# Tuning a nanobody against a REP-associated tyrosine transposase

The starting design is a 122-residue nanobody that sits against a helical face of a REP-associated tyrosine transposase from Oscillatoriaceae. All structures and binding effects here are computed predictions, not laboratory measurements.

Target sequence: MPNYRRPHVSGGTYFITQVTYQRVPWLCSDIGKKALREAIAKVREKYPFSIEAFVLLPDHFHGLWTLPPDDPDFSVRLRLIKTYVTKHYGQQLGINRAVSWSRHKRG

Starting nanobody: QVQLQESGGGLVQAGGSLRLSCAVSGSISDFNDMDWYRQAPGKQRELVASLINGKIEVYADSVKGRFTITRDNAKNTVYLQMNSLKPEDTAVYYCHAEKGDWWFGENSEEYWGQGTQVTVSS

Modelled complex:
């Protein structure tokens, strides 16, 4: 039987994959693991979700997340996790793009 | 074209307060986050505070409990309330905004203000 989408319509469980920029392998470093754990915790305070399974690899992770029925937006949660890591841990990870004094933003 | 304009800097005695403002020429809701950075003479620029999606606040340890980032959507303005100021808070403060959802801002659009000087005298 094909997988039918009705069981996943609201508050369902989602399989997600997130890859680091250019597959730079920082996720499994001590700082990377701390950053990701803190970011997930901070985002879960405002945007609840359950982590059913989580696989962390050096340059990507997989997650099986269950979201609440009234707020099923996993894309927002992922965006906020990424932004938190960038802002709070970017300098410690040595990948921070904080200031480009010689460059203007490209259109 | 998006422009960021800071105001509210100046000279203040230690223990005093200042409120910095950053006016955005476009819609503030178009950005993932709005941030304040600072750079003191002879030091690297550092993140001071970030307001992610209008809800998640990030602060440098050196300012936590003393500084508060907020926004006013109707005025398209982000504020940095700075209380209990210390001489080590002396720096040029920059407003920063970013669009995009990649790690570390790669391929994102980012915008900087010109900076406003904050000087805290002992």
């Amino acid at each position: 039987m094909p997988n039918y989408r009705r069981p996943h319509v609201s508050g369902g469980t989602y399989f997600i994959t997130q890859v680091t920029y250019q597959r730079v392998p920082w996720l499994c470093s001590d700082i990377g693991k701390k950053a990701l754990r803190e970011a997930i915790a901070k985002v879960r305070e405002k945007y609840p979700f359950s982590i059913e399974a989580f696989v962390l690899l050096p340059d990507h992770f997989h997650g099986l997340w269950t979201l609440p029925p009234d707020d099923p937006d996993f894309s927002v949660r992922l965006r906020l996790i990424k932004t938190y890591v960038t802002k709070h841990y970017g300098q410690q990870l040595g990948i921070n793009r904080a200031v480009s004094w010689s460059r203007h933003k490209r259109g | 074209q998006v422009q960021l304009q800071e105001s509210g800097g100046g000279l203040v005695q230690a223990g005093g307060s200042l409120r910095l403002s950053c006016a955005v020429s476009g819609s503030i809701s178009d950005f993932n986050d709005m941030d304040w950075y600072r750079q003191a003479p002879g030091k690297q620029r550092e993140l001071v505070a970030s307001l992610i999606n209008g809800k998640i606040e990030v602060y440098a340890d050196s300012v936590k409990g003393r500084f508060t980032i907020t926004r006013d959507n109707a005025k398209n303005t982000v504020y940095l309330q700075m209380n209990s100021l210390k001489p080590e808070d002396t720096a040029v403060y920059y407003c920063h905004a970013e669009k995009g959802d990649w790690w570390f801002g790669e391929n994102s659009e980012e915008y900087w203000g010109q900076g406003t000087q904050v000087t805290v005298s002992s």

Numbering is sequential along each chain, with no antibody scheme. In the binder's CDR2, Ile52, Ile56 and Val58 cover a largely hydrophobic patch that includes target Val43, Leu80 and Tyr84. Binder Asp33, Asp35 and Glu98 form salt bridges with target Lys87, while Trp103 in CDR3 rests against target Trp26 and Lys82. Every change below is to the binder.

## 1. Aspartate in place of Gly105

Predicted affinity comes out about level. Neither residue keeps a contact with the target from this CDR3 position. Binder Ser108 gains a hydrogen bond to target Arg97 without evident benefit, so the starting design remains the running best.

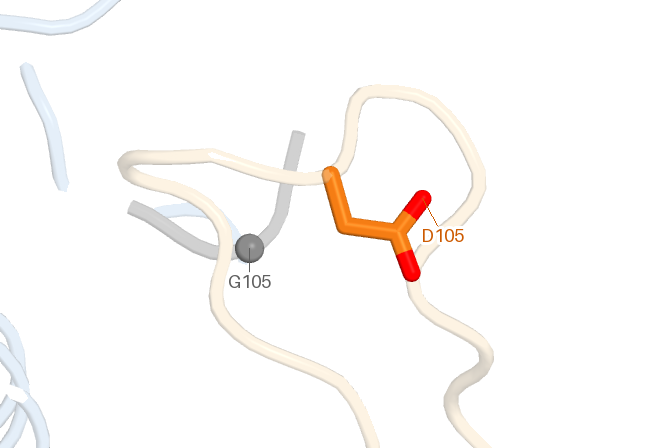
Aspartate (orange) in place of Gly105 (gray), with no target residue (blue in the close-ups) near enough to draw. Throughout, dashed lines are the polar contacts of just the one model drawn; the text follows the consensus of the predictions, so the two can differ.

## 2. Aspartate in place of Glu106

This variant gains predicted affinity and becomes the running best. The glutamate has no lasting contact, and the shorter aspartate only grazes target Arg103. However, the pose shifts, and binder Trp103 and Ser108 form hydrogen bonds to target Thr83 and Arg97, respectively. The benefit may therefore come from how CDR3 settles.

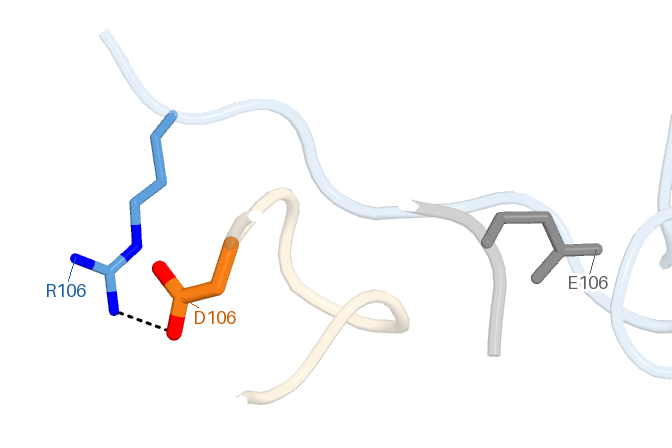
Aspartate in place of Glu106, shown with target Arg106.

## 3. Tyrosine in place of Phe104

All told, this design is predicted to bind far more weakly. The phenylalanine lies against target Ser75 and Arg79, whereas the tyrosine hydrogen-bonds to target Gln18 in a shifted pose. Both hydrogen bonds gained in design 2 disappear, which may outweigh the new one. The running best stands.

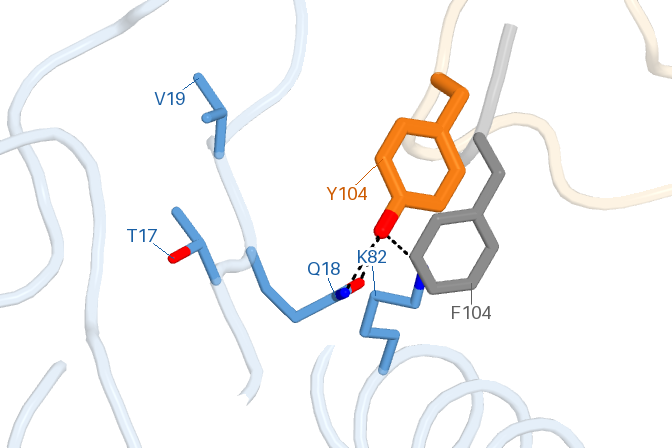
Tyrosine in place of Phe104, with target Thr17, Gln18, Val19 and Lys82.

## 4. Glycine in place of Ser50

The computed effect on binding is favorable, and Gly50 joins Asp106 in the running best. This CDR2 serine only brushes target Lys87, and glycine makes no stable contact. The gains appear in CDR3, where target Arg103 forms a salt bridge with binder Asp106 and a hydrogen bond with the backbone of binder Gly105. Removing the side chain may let the nanobody seat better.

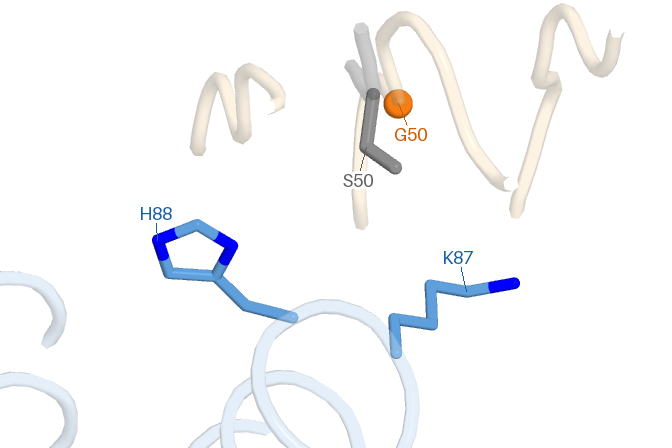
Glycine in place of Ser50, near target Lys87 and His88.

## 5. Aspartate in place of Trp103

Swap this in and the binder is expected to bind much like the running best, which stays unchanged. The tryptophan spreads across target Arg79, Lys82, Thr83, Thr86, Trp101 and Arg103. Aspartate trades all that for a salt bridge with target Lys82, and the links gained in design 4 are lost. The charge pair may compensate, helped by binder Trp102 now leaning on target Thr83.

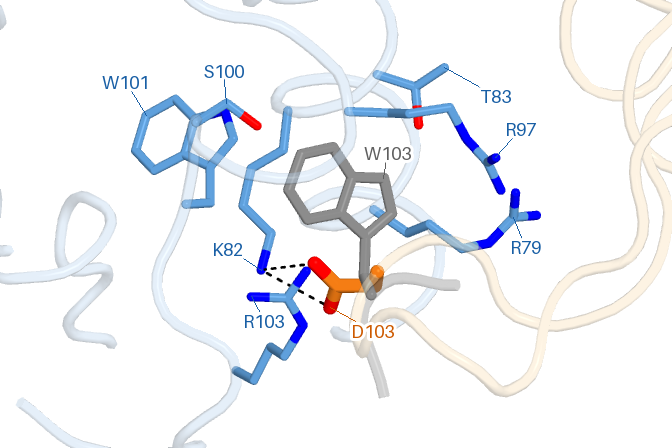
Aspartate in place of Trp103, with target Arg79, Lys82, Thr83, Trp101 and Arg103.

## 6. Threonine in place of Trp102

The modelled interaction suffers, and the change is dropped. The tryptophan packs against target Thr86 and Arg97 while its backbone hydrogen-bonds to target Arg103. Threonine hardly reaches target Thr83, the pose moves, and binder Trp103 leaves target Arg79 and Thr83. The large ring probably helps hold CDR3 in position.

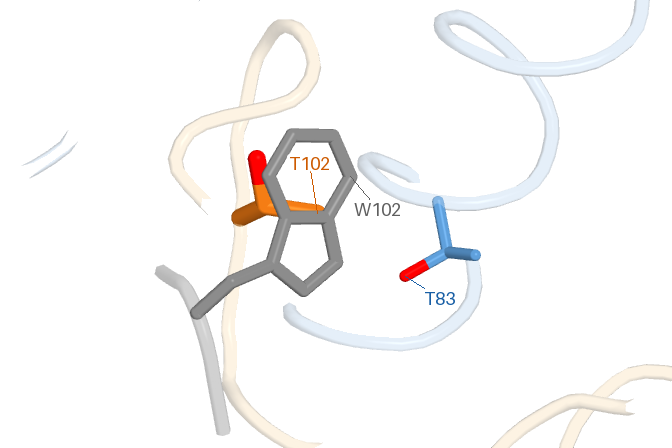
Threonine in place of Trp102, beside target Thr83.

## 7. Tyrosines in place of Phe104 and Ser108

Predicted affinity goes up, and both changes enter the running best. Binder Phe104 only skims target His104 and Lys105 at this stage, whereas Tyr104 packs against that histidine. Binder Tyr108 keeps the serine's hydrogen bond to target Arg97 and adds packing, as suits an aromatic ring beside arginine.

Binder Trp103 also gains a backbone hydrogen bond with target His104, though some other polar contacts are lost. Neither change can take the credit alone: Tyr104 fares badly in design 3, but that design lacks Gly50 as well as Tyr108.

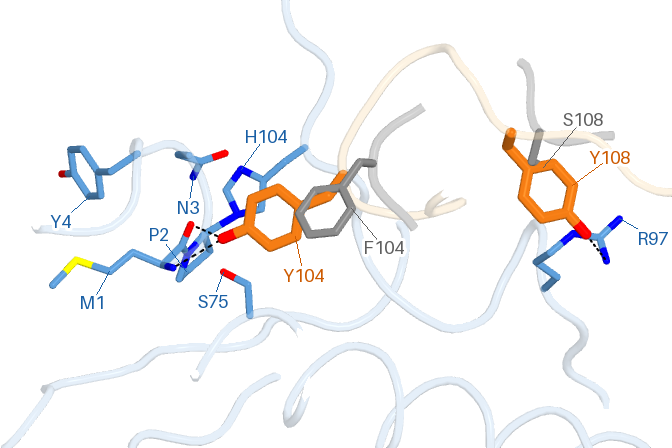
Tyrosines in place of Phe104 and Ser108, with target residues including Arg97 and His104.

## 8. Tryptophan in place of Asp35, glutamate in place of Trp102

This variant loses a great deal of predicted affinity and is set aside. It cannot be placed reliably on the target, so its contacts are unknown. The changes remove an acid paired with target Lys87 and a ring lying against target Arg97, Ala98 and Arg103. Either loss could matter.

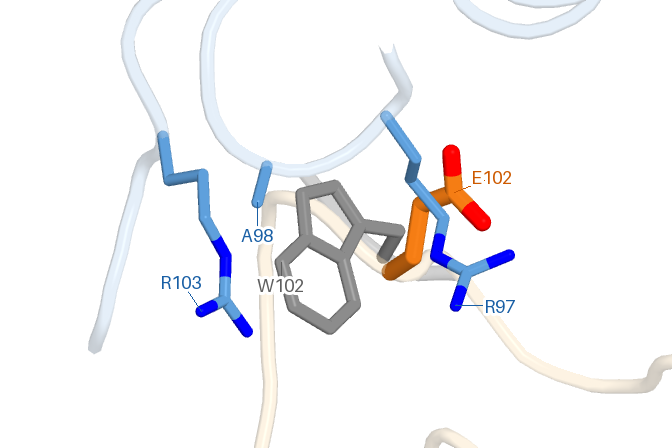
Glutamate in place of Trp102, overlaid on the earlier pose with target Arg97, Ala98 and Arg103.

## 9. Tryptophan in place of Tyr104

Overall, predicted binding is much weaker, so Tyr104 stays. The larger ring leaves target His104 for target Gln18, Thr20, Trp26 and Lys82. As the pose shifts, binder Trp102 loses target Ala98 and Arg103. The new residue seems to win its contacts at its neighbors' expense.

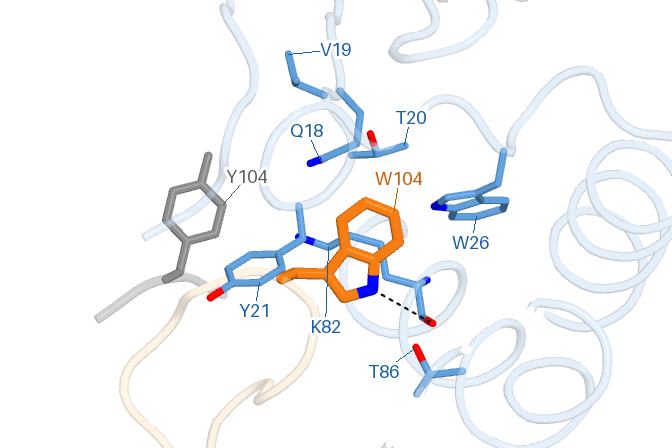
Tryptophan in place of Tyr104, with target Gln18, Thr20, Trp26 and Lys82.

## 10. Glutamate in place of Asn53, glycine in place of Tyr104

The predicted effect is strongly detrimental, and neither change is kept. In CDR2, glutamate exchanges the asparagine's hydrogen bond to target Tyr47 for a salt bridge with target Arg79. Glycine gives up the packing on target His104 and may loosen CDR3. The pose shifts, and the two changes' contributions cannot be separated.

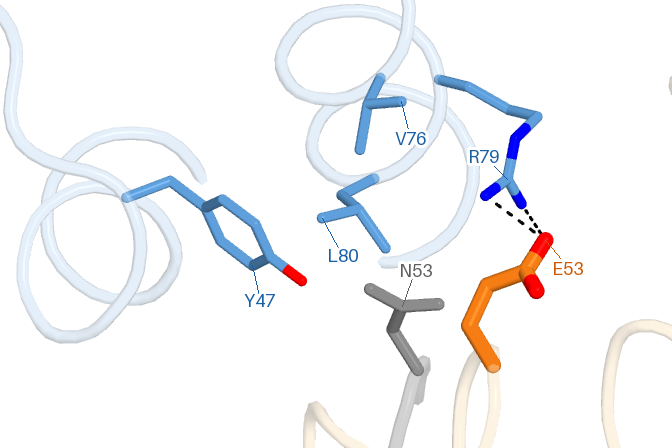
Glutamate in place of Asn53, with target Tyr47, Val76, Arg79 and Leu80.

## 11. Aspartate in place of Glu110

With this swap, modelled binding ends up about the same, and the running best keeps Glu110. The shorter acid loses the salt bridge to target Arg97. That bridge seems dispensable, perhaps because other binder residues also engage the arginine.

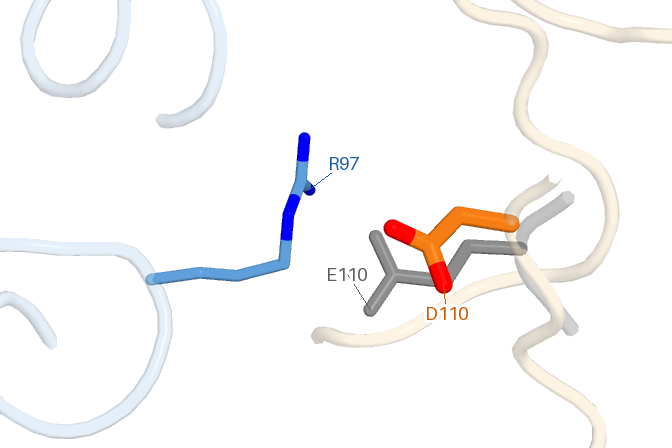
Aspartate in place of Glu110, near target Arg97.

## 12. Glycine in place of Trp102, phenylalanine in place of Tyr104

The computed interaction weakens, so the running best holds. Glycine loses the tryptophan's grip on the target loop and makes only glancing contact with the helix. In the altered pose, phenylalanine lies against target Thr86, Ile95 and Arg97 instead of His104. This fits design 6, although both changes may contribute.

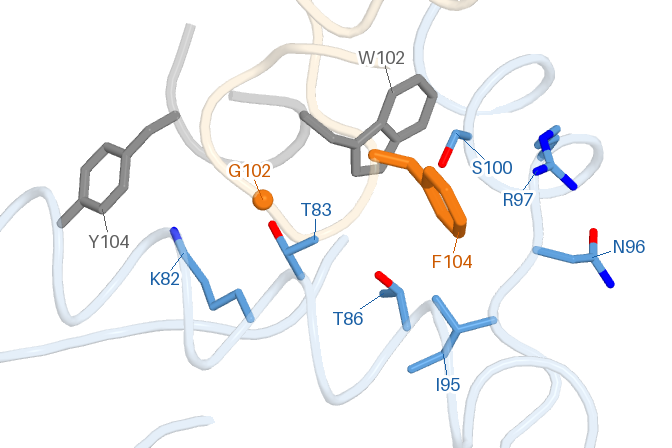
Glycine in place of Trp102 and phenylalanine in place of Tyr104, with target Lys82, Thr83, Thr86, Ile95 and Arg97.

## 13. Valine in place of Asp33, asparagine in place of Tyr108

Predicted affinity drops sharply, and the pair is discarded. No trustworthy pose emerges to explain why. Plausible costs are the loss of a CDR1 acid beside target Lys87 and of the ring against target Arg97.

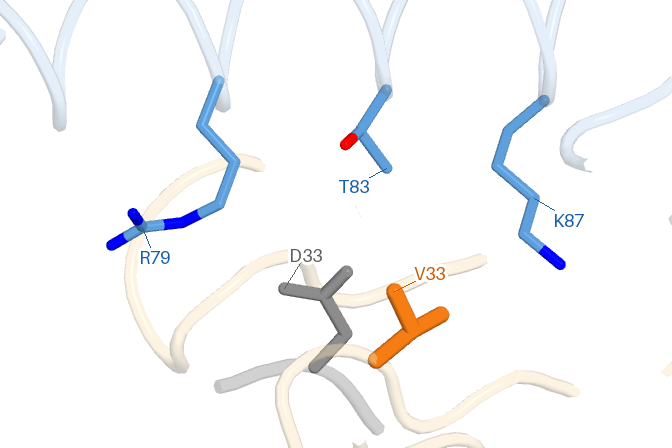
Valine in place of Asp33, with target Arg79, Thr83 and Lys87.

## 14. Tyrosine in place of Asp33, aspartate in place of Glu110

This variant loses much of its expected affinity and is not kept. Again the pose is too uncertain to read. Since Asp110 alone is neutral, suspicion falls on Tyr33, which puts a bulky, uncharged ring where a small acid meets target Lys87.

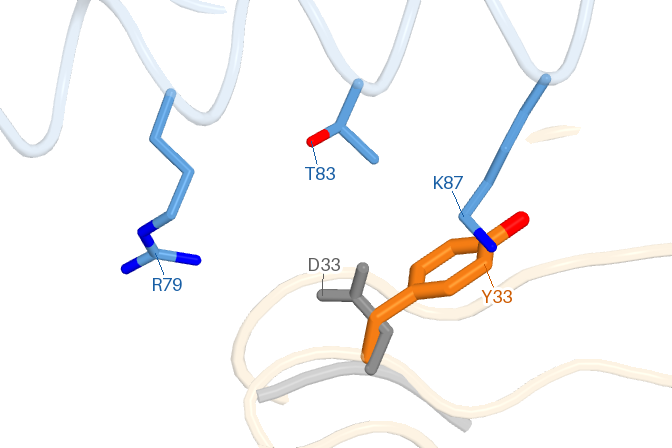
Tyrosine in place of Asp33, overlaid on the earlier pose with target Arg79, Thr83 and Lys87.

## 15. Valine in place of Lys55, tyrosine in place of Val58

Taken together, these changes give far weaker predicted binding and are dropped. Valine keeps the contact with target Tyr47 and adds Lys46, while tyrosine keeps target Tyr84 and His88 and adds Lys87. Binder Ile56 loses target Tyr47 and binder Trp102 loses target Ala98, but the contacts hardly explain so large a fall.

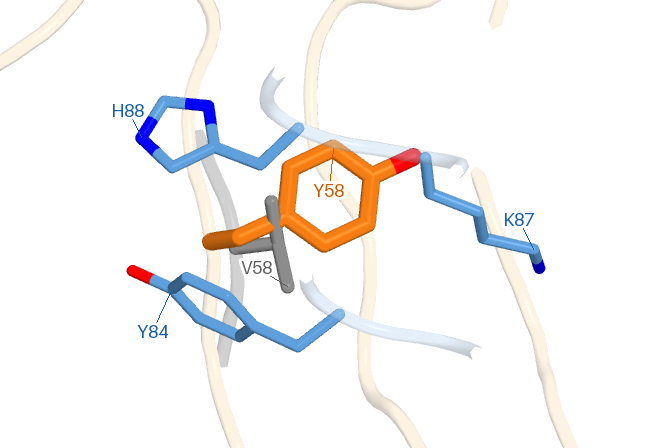
Tyrosine in place of Val58, with target Tyr84, Lys87 and His88.

## 16. Tyrosine in place of Trp102, valine in place of Tyr104

The modelled effect is very unfavorable, leaving the running best unchanged. Tyrosine rests on target Thr86 instead of the loop around target Arg97, and valine leaves target His104 for a faint contact with target Tyr21. The pose shifts, suggesting that this smaller pair cannot hold CDR3 against the loop.

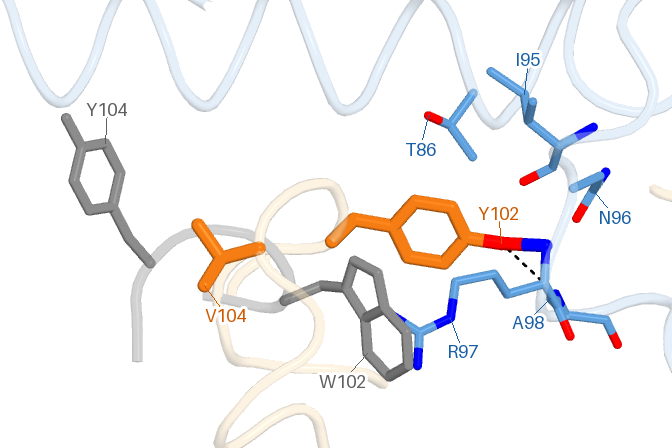
Tyrosine in place of Trp102 and valine in place of Tyr104, with target Thr86 and Ile95 through Ala98.

## 17. Arginine in place of Lys55, leucine in place of Ile56

The predicted interaction suffers badly, and neither change is carried forward. Arginine keeps target Tyr47 and adds contacts with target Lys46 and Val76. Leucine keeps target Leu80 and Tyr84 but loses Val43 and Tyr47. The pose moves, and binder Asn53 no longer hydrogen-bonds to target Tyr47. Although both swaps are conservative, this patch appears sensitive to shape.

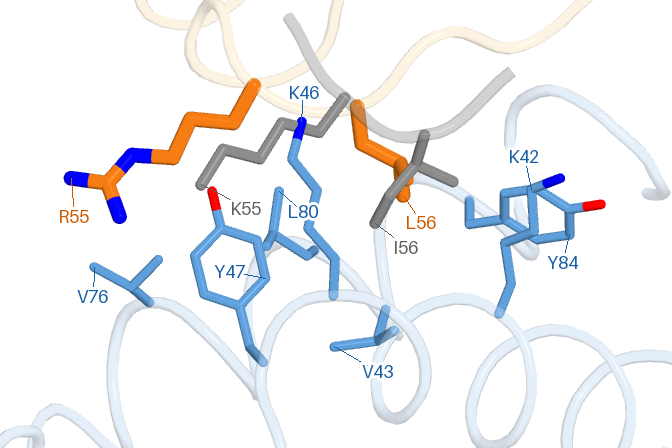
Arginine in place of Lys55 and leucine in place of Ile56, with target Val43, Lys46, Tyr47, Val76, Leu80 and Tyr84.

## The best design and what the target favors

Design 7 is the best overall, carrying Gly50, Tyr104, Asp106 and Tyr108. It is predicted to bind far better than the start, with moderate confidence in its interface.

Final sequence: QVQLQESGGGLVQAGGSLRLSCAVSGSISDFNDMDWYRQAPGKQRELVAGLINGKIEVYADSVKGRFTITRDNAKNTVYLQMNSLKPEDTAVYYCHAEKGDWWYGDNYEEYWGQGTQVTVSS

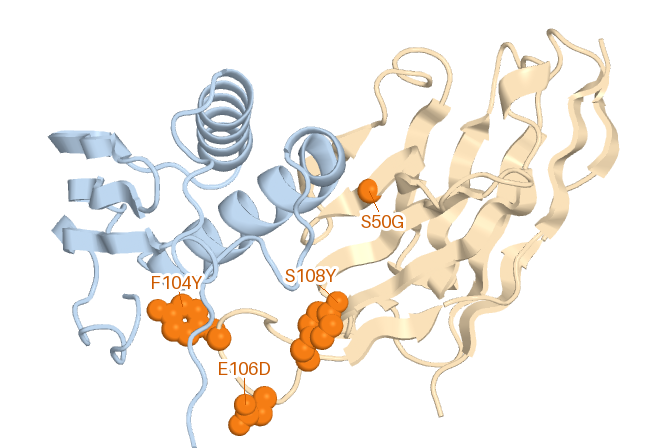
The final complex, with the target pale blue, the binder pale orange and the changed side chains as orange spheres.

On the target's helices, the predictions favor keeping binder Ile52, Ile56 and Val58 over the hydrophobic patch, with binder Asn53 and Lys55 at target Tyr47. They also favor acids around target Lys87, supplied by binder Asp33, Asp35 and Glu98. This advice rests on contacts and paired changes, so individual contributions are uncertain.

On the target loop from Arg97 to His104, they favor aromatic binder residues: Trp102 most clearly, and Tyr104 with Tyr108 as a pair. Glycine at binder position 50 and aspartate at 106 also help, apparently by influencing how the nanobody sits. Binder positions 103 and 110 each tolerate aspartate in the designs tested.

The predictions argue against shrinking binder Trp102, replacing the CDR1 acids with hydrophobic residues, or reshaping binder positions 55, 56 and 58. They also disfavor changes that gain contacts for one residue while pulling the rest of CDR3 away from the target loop.